A tyrosine at the end of a largely charged β-strand is the landmark of this site on a thioesterase from Actinomycetota. Nearby, a helix presents a valine, a leucine and an aspartate.

Target sequence: MVDLTFQFMATDDRSEIQIRSRWGEIDSNGHMRNVAYLDISANSRMEFFNANGYTLTEFFGAGLGPVVLKDEIEYKREVRLAEDLTVTNELAGISEDNTRFIFRNQFIKANGKLACKISSLVAFFDLATRKMIAPPENLMKAILSLPRSEDFSTIAQ

The starting design is a 92-residue minibinder that has no reliably predicted placement on the target.

Starting sequence: DDERREALIEVVEKYVDDGFEVDIERDGDRIRVRIRYFEHGRIKGEVVLVLNPSGDIIYEIFDYPNDDALTEEQKRPLREIAQALLDALASQ

Backbone model:
């Protein structure tokens, strides 16, 4: 597991976490690197599942692999070294067959302004068969416990 | 904006023999950079960067075909190339 950012506070359900940018996450202009946002996004999502009833051990035991099919990233404002951010987790979409999900992270500066928004299209694969599957019941419960985004919608097949 | 295009080309040339295609084009007052990765003639992944006239990135899309699950190791070069292009633009 790559730890690119120091995490120092989170809500009980991990739908929001507080992070502080670290030296290794900063580019030569003193701003947070693009790849750091993606790494924080993936980590915060897995931490949400872990805190909400579907642990990493359960992923491995089920032979289940989350796979990101698409990331869309909007950069709004710069994030500097040692800046505190709130990272949110939201559910923005579910496919009709429950095999694909759009997860959203918002990176919010201390002044309440949006720095970055990531929308990730994620599928869960049975690693033995290499097929997309609907999540096991406990994982689906964790996913459905996410706050929904304002633009939440059904993903077309 | 030929100087920015030249800087991008220099970065791209370090990766060209690894199965990557890079296309840089003007999209209105924005610059669109498209990077595609191929294995055995099949597209395995794509990243699109959209930059404003100042060279700041305003939008980024990483797209991996649904039928071809890339490992995280295979996805990392696309992310690294995108970051290297951004770093080169920032140093101009």
């Amino acid at each position: 597991m790559v730890d690119l950012t120091f995490q120092f506070m989170a809500t009980d359900d991990r739908s929001e976490i507080q992070i502080r940018s670290r030296w290794g996450e900063i580019d030569s202009n003193g701003h947070m690197r693009n790849v750091a946002y993606l790494d924080i996004s993936a980590n915060s999502r897995m931490e949400f599942f872990n805190a909400n009833g579907y642990t990493l051990t359960e992923f491995f035991g089920a032979g289940l692999g989350p796979v990101v099919l698409k990331d869309e990233i909007e950069y709004k404002r710069e994030v500097r070294l040692a800046e505190d951010l709130t990272v949110t987790n939201e559910l923005a979409g579910i496919s009709e067959d429950n095999t694909r999900f759009i997860f959203r992270n918002q990176f919010i500066k201390a002044n309440g302004k949006l720095a970055c928004k990531i929308s990730s299209l994620v599928a869960f694969f049975d690693l033995a068969t290499r097929k997309m599957i609907a999540p096991p019941e406990n994982l689906m419960k964790a996913i459905l416990s996410l706050p929904r985004s304002e633009d939440f919608s059904t993903i077309a097949q | 904006d030929d100087e920015r295009r030249e800087a991008l080309i220099e970065v791209v040339e370090k990766y060209v023999d690894d199965g990557f295609e890079v296309d840089i084009e003007r999209d209105g007052d924005r610059i669109r950079v498209r990077i595609r990765y191929f294995e055995h003639g099949r597209i395995k992944g794509e990243v699109v960067l959209v930059l404003n006239p100042s060279g700041d990135i305003i939008y980024e899309i990483f797209d991996y075909p649904n039928d071809d699950a890339l490992t995280e190791e295979q996805k990392r070069p696309l992310r690294e190339i995108a970051q290297a292009l951004l770093d080169a633009l920032a140093s101009q």

Every judgement about binding here comes from a prediction of the interface, so structures and outcomes alike are computed, not measured. Each trial mutates the parent sequence, meaning the best design so far, and is compared with it.

Trial 1 makes Asp63Ser in the binder's fourth strand, and the predicted effect is positive. The binder now takes up a defined position, with Ser63 just brushing target Leu69 and Lys70. So light a contact does not explain the gain, though losing a charge here may help. Ser63 joins the parent sequence.

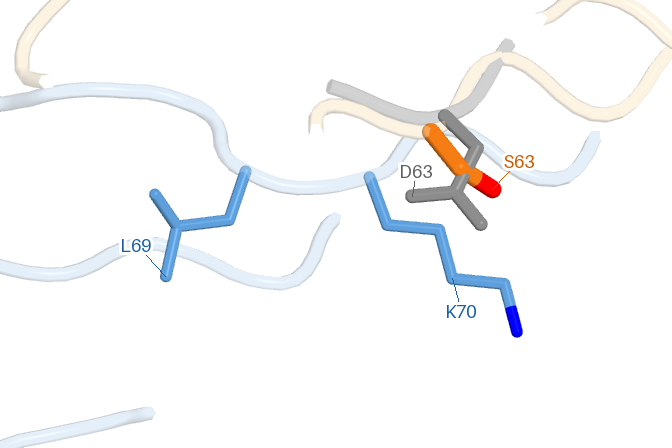
Asp63Ser, with the old side chain in gray, the new one in orange, and target Leu69 and Lys70 in blue. Dashes in these pictures mark polar contacts in a single prediction; the discussion ignores those that don't recur across predictions.

Trial 2, Ala69Glu, has a strongly negative predicted effect. Binder Ala69 sits in a loop against target Phe125, whereas the variant cannot be placed reliably. A methyl group probably suits that aromatic surface better than a larger, charged side chain does.

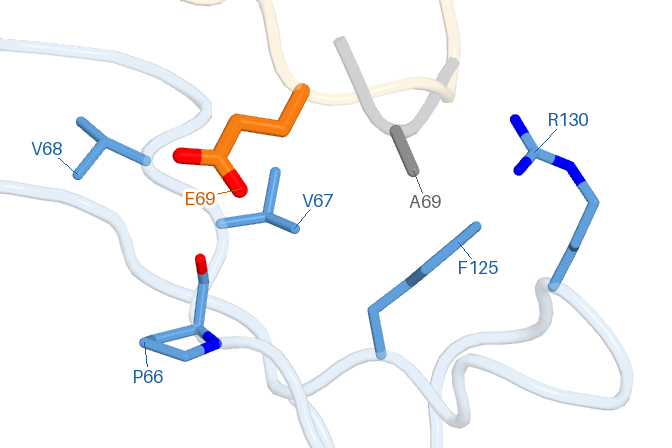
Ala69Glu with target Pro66, Val67, Val68, Phe125 and Arg130.

For Ser63Arg, in trial 3, the prediction is sharply negative. Serine's light touch on target Leu69 and Lys70 gives way to an uncertain binding mode. Arginine may be too bulky here, or unwelcome beside the lysine's positive charge.

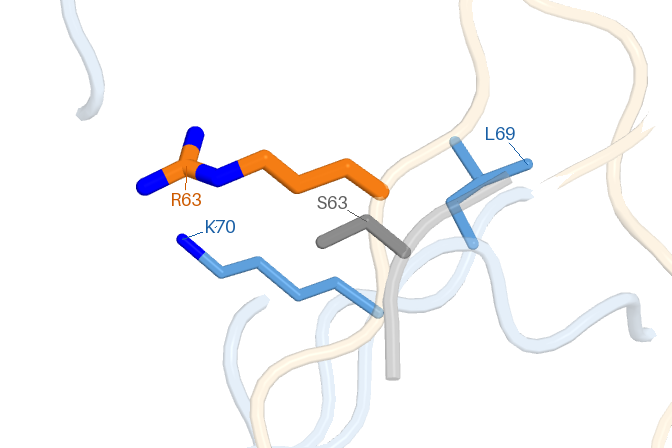
Ser63Arg laid onto the parent's pose, with target Leu69 and Lys70.

Trial 4 puts Lys75Phe in the binder's second helix, with a negative predicted effect. The lysine hydrogen-bonds to the backbone of target Val68, while phenylalanine, whose side chain has no donor, finds no lasting partner. Binder Tyr64 gains contact with Val68, apparently too little to compensate.

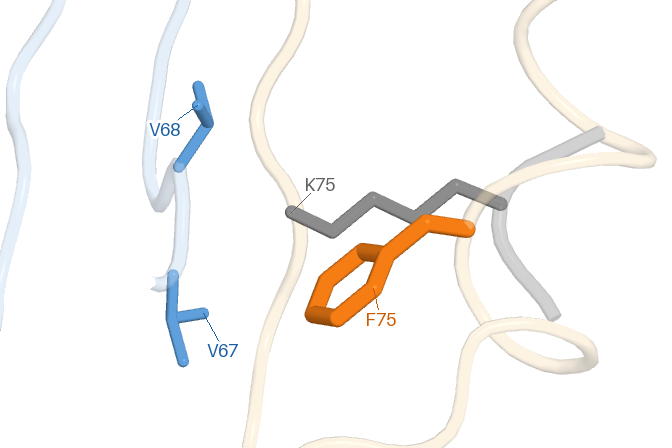
Lys75Phe near target Val67 and Val68.

In trial 5, Tyr59Glu is predicted to be strongly negative. On the fourth strand, the binder's tyrosine rests against target Glu74 and hydrogen-bonds to it; with glutamate, no dependable complex emerges. Repulsion between neighbouring carboxylates is a likely cause, along with loss of the ring.

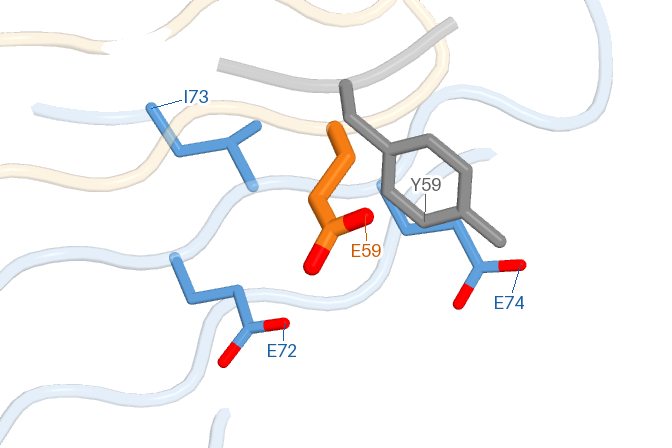
Tyr59Glu laid onto the parent's pose, with target Glu72, Ile73 and Glu74.

Trial 6 tries Glu60Asp, and the predicted effect is large and negative. Binder Glu60 pairs its backbone with target Ile73, lies against Ile73 and Tyr75, and hydrogen-bonds to that tyrosine. The variant has no settled placement. Aspartate keeps the charge but is shorter and less suited to strands, so both reach and pairing may suffer.

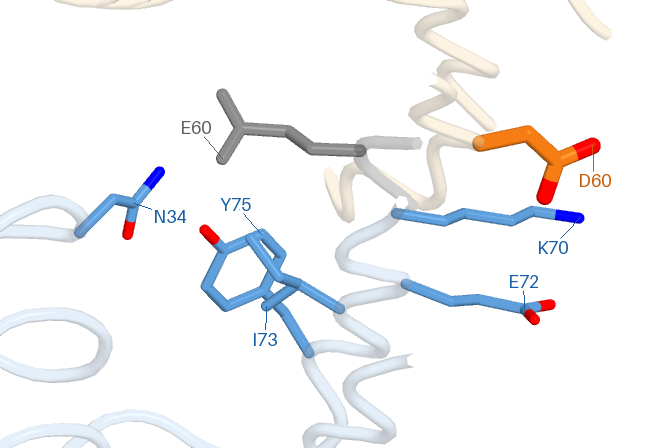
Glu60Asp laid onto the parent's pose, with target residues including Asn34, Ile73 and Tyr75.

Phe62Met, trial 7, comes out neutral in the prediction. Binder Phe62, also on the fourth strand, contacts target Asp71 and Ile73 and pairs with the Asp71 backbone. Methionine keeps that pairing but leans on target Leu38, while binder Glu60 loses its packing against Tyr75. A flexible hydrophobic side chain seems an even trade, and the parent sequence retains Phe62.

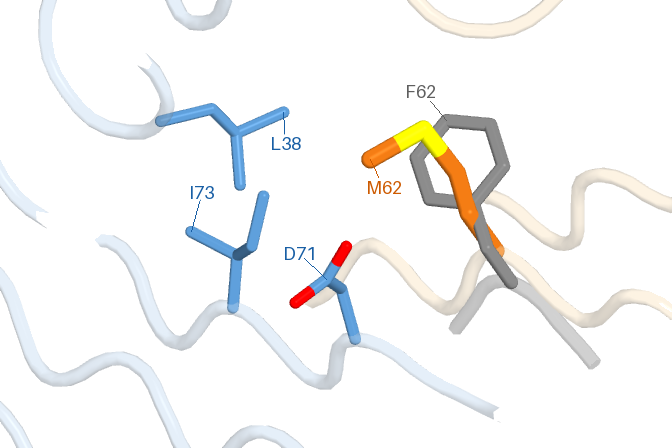
Phe62Met with target Leu38, Asp71 and Ile73.

Trial 8 makes Phe62Lys, with a heavily negative predicted effect. The ring's contacts with target Asp71 and Ile73 give way to a complex that cannot be modelled with confidence. Although lysine could in principle pair with Asp71, its charge probably fits poorly between the target's Leu38 and Ile73.

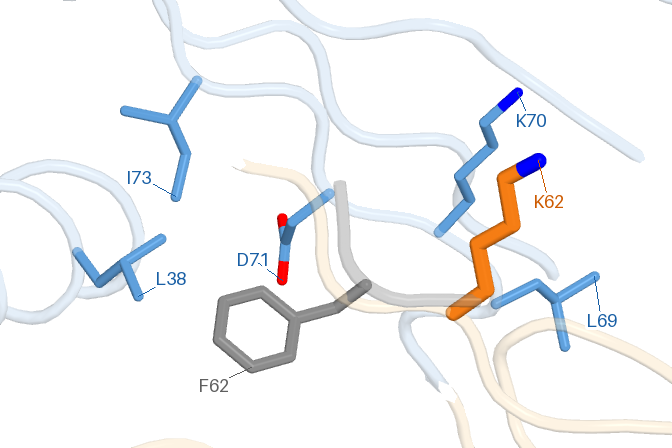
Phe62Lys laid onto the parent's pose, with target residues including Leu38, Asp71 and Ile73.

Trial 9 makes Glu60Met, and the predicted effect is strongly positive. Methionine gives up the hydrogen bond to target Tyr75, keeps the backbone pairing with Ile73, and nestles against Asn34 as well as Ile73 and Tyr75. Binder Phe62 trades packing against Asp71 for Leu38, and binder Arg79 and Glu80 gain salt bridges to target Asp39 and Arg33, respectively. A long, uncharged side chain plausibly fits this partly hydrophobic spot better and lets the second helix settle. Met60 is carried forward alongside Ser63.

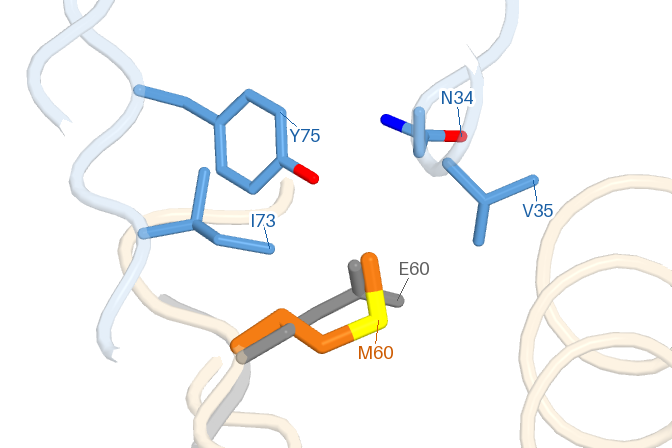
Glu60Met with target Asn34, Val35, Ile73 and Tyr75.

The prediction for trial 10, Arg79Val, is strongly negative. From the second helix, arginine lies along target Leu38 and forms a salt bridge with Asp39; valine holds neither. Also lost are the binder's Met60 contact with Asn34, its Glu80 bridge to Arg33 and its Gln83 hydrogen bond to the Asn34 backbone. This suggests that Arg79 steadies the surrounding interface.

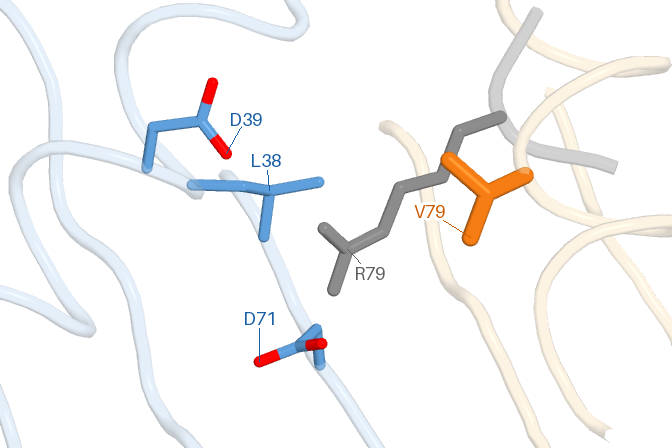
Arg79Val with target Leu38, Asp39 and Asp71.

Trial 11, Phe62Ile, gives a negative predicted effect. The backbone bond to target Asp71 survives, but packing against Leu38 and Ile73 does not. Binder Met60 also leaves Asn34, although binder Arg76 gains a salt bridge to Asp39. Hydrophobicity alone seems insufficient, perhaps because β-branched isoleucine lacks the reach of phenylalanine or methionine.

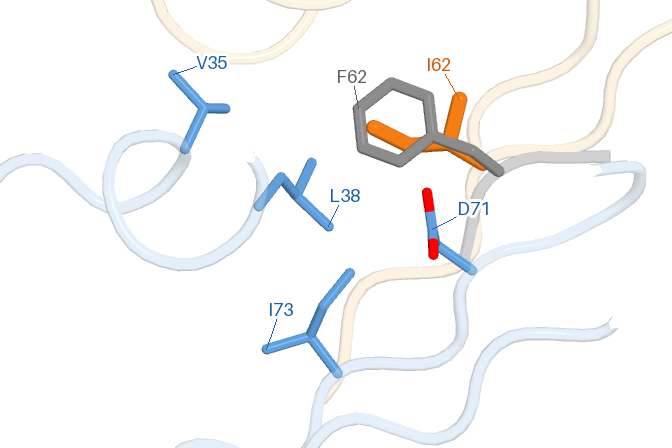
Phe62Ile with target Val35, Leu38, Asp71 and Ile73.

With Arg79Asp in trial 12, the predicted effect is steeply negative. Where arginine engages target Leu38 and Asp39, aspartate leaves the binder without a credible placement. A short acid facing Asp39 would be expected to turn attraction into repulsion.

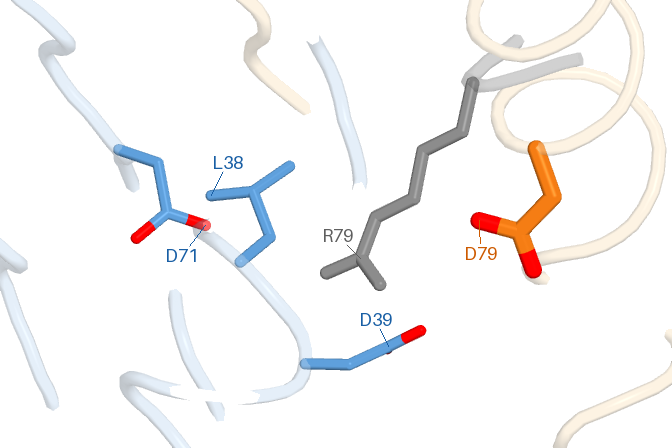
Arg79Asp laid onto the parent's pose, with target Leu38, Asp39 and Asp71.

Trial 13 introduces Asp67Arg in a binder loop, and the predicted effect is neutral. Aspartate has no persistent target contact, and arginine only grazes target Arg130. Binder Asn66 and Arg79 pick up contacts with target Leu69 and Val35, respectively, without clear benefit. The position appears peripheral, and Asp67 stays.

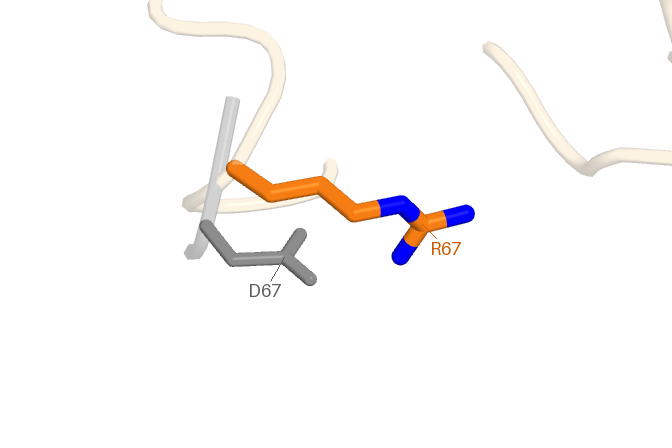
Asp67Arg, with no target residue close enough to draw.

Tyr59Phe, in trial 14, leaves the prediction essentially unchanged. Either ring rests on target Glu74, and in the current parent sequence the tyrosine makes no hydrogen bond to it. Taken with Tyr59Glu, this suggests that the ring matters more than its hydroxyl. Tyr59 is kept.

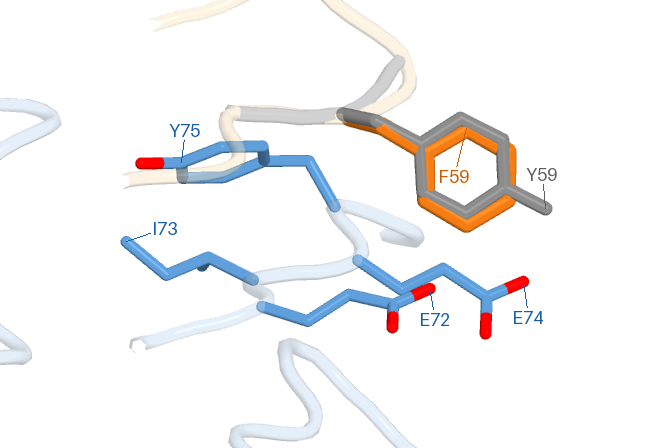
Tyr59Phe with target Glu72, Ile73, Glu74 and Tyr75.

Trial 15 makes Phe62Gln, for a large negative predicted effect. Glutamine preserves the backbone bond to target Asp71 but loses the packing against Leu38 and Ile73. The binder's Met60, Arg79 and Glu80 also part from target Asn34, Leu38 and Arg33, respectively. New contacts from binder Tyr59 to Glu72, Ser63 to Lys70 and the Ala69 backbone to Arg130 do not make up for this. Since similarly sized methionine is tolerated in an earlier parent, polarity is the likely problem.

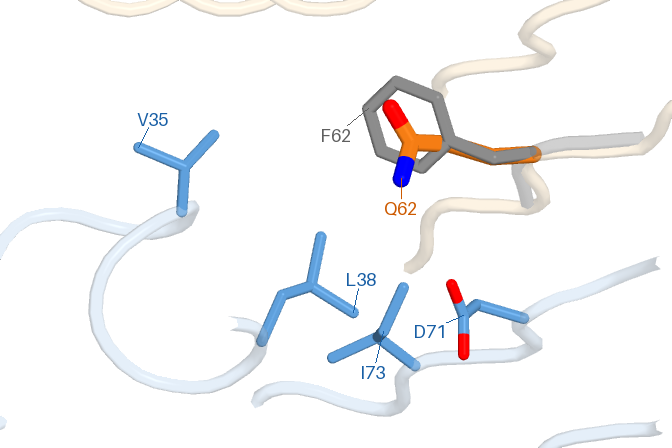
Phe62Gln with target Val35, Leu38, Asp71 and Ile73.

In trial 16, Ser63Ala has a strongly negative predicted effect. The faint contact with target Leu69 and Lys70 disappears, the binder shifts, and its Glu80 loses the salt bridge to target Arg33. With aspartate, arginine and alanine all faring worse than serine, a small, neutral, polar side chain may be needed, though the contacts do not show why.

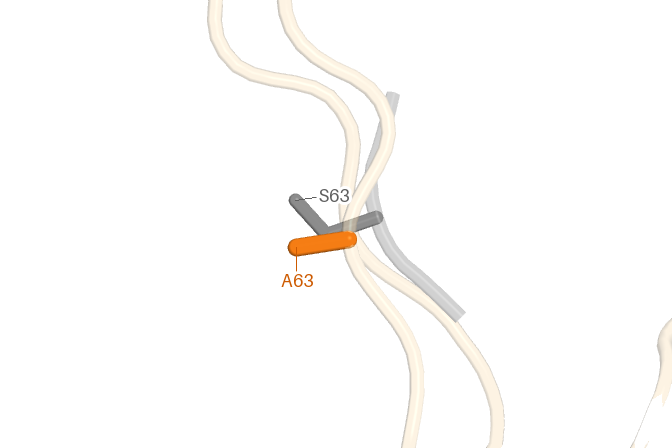
Ser63Ala, with the old binder laid onto the new pose and no target residue close enough to draw.

The best design overall is Glu60Met+Ser63 from trial 9, which differs from the start by Glu60Met+Asp63Ser. Its interface is confidently modelled, and its predicted binding is far better than that of the starting design.

Final sequence: DDERREALIEVVEKYVDDGFEVDIERDGDRIRVRIRYFEHGRIKGEVVLVLNPSGDIIYMIFSYPNDDALTEEQKRPLREIAQALLDALASQ

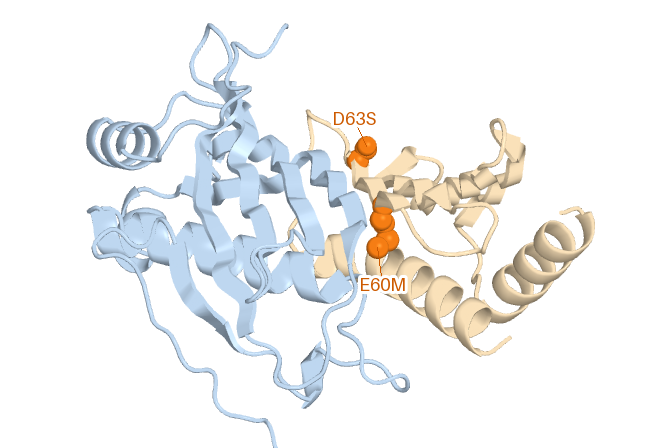
The final complex, with the target in pale blue, the binder in pale orange and the side chains from Glu60Met+Asp63Ser as orange spheres.

The predictions favor a binder that pairs a strand with the target's own, joining the backbones of binder Ile58, Met60, Phe62 and Tyr64 to target Tyr75, Ile73, Asp71 and Leu69, respectively. Along that binder strand, they prefer an aromatic ring at 59, long nonpolar methionine at 60, phenylalanine at 62 (or methionine, tested only alongside Glu60) and serine at 63. In the following loop, small Ala69 suits target Phe125.

The binder's second helix supplies the polar side of the modelled interface. Lys75 donates a hydrogen bond to the backbone of target Val68, and Arg79 offers both length for Leu38 and positive charge for Asp39. Binder Glu80, Gln83 and Leu86 cover the target from Arg33 to Val35, though no mutation tests them directly.

The predictions disfavor acids at binder positions 59, 60, 63, 69 and 79, lysine, glutamine or isoleucine at 62, arginine or alanine at 63, and the hydrophobic replacements tried for Lys75 and Arg79.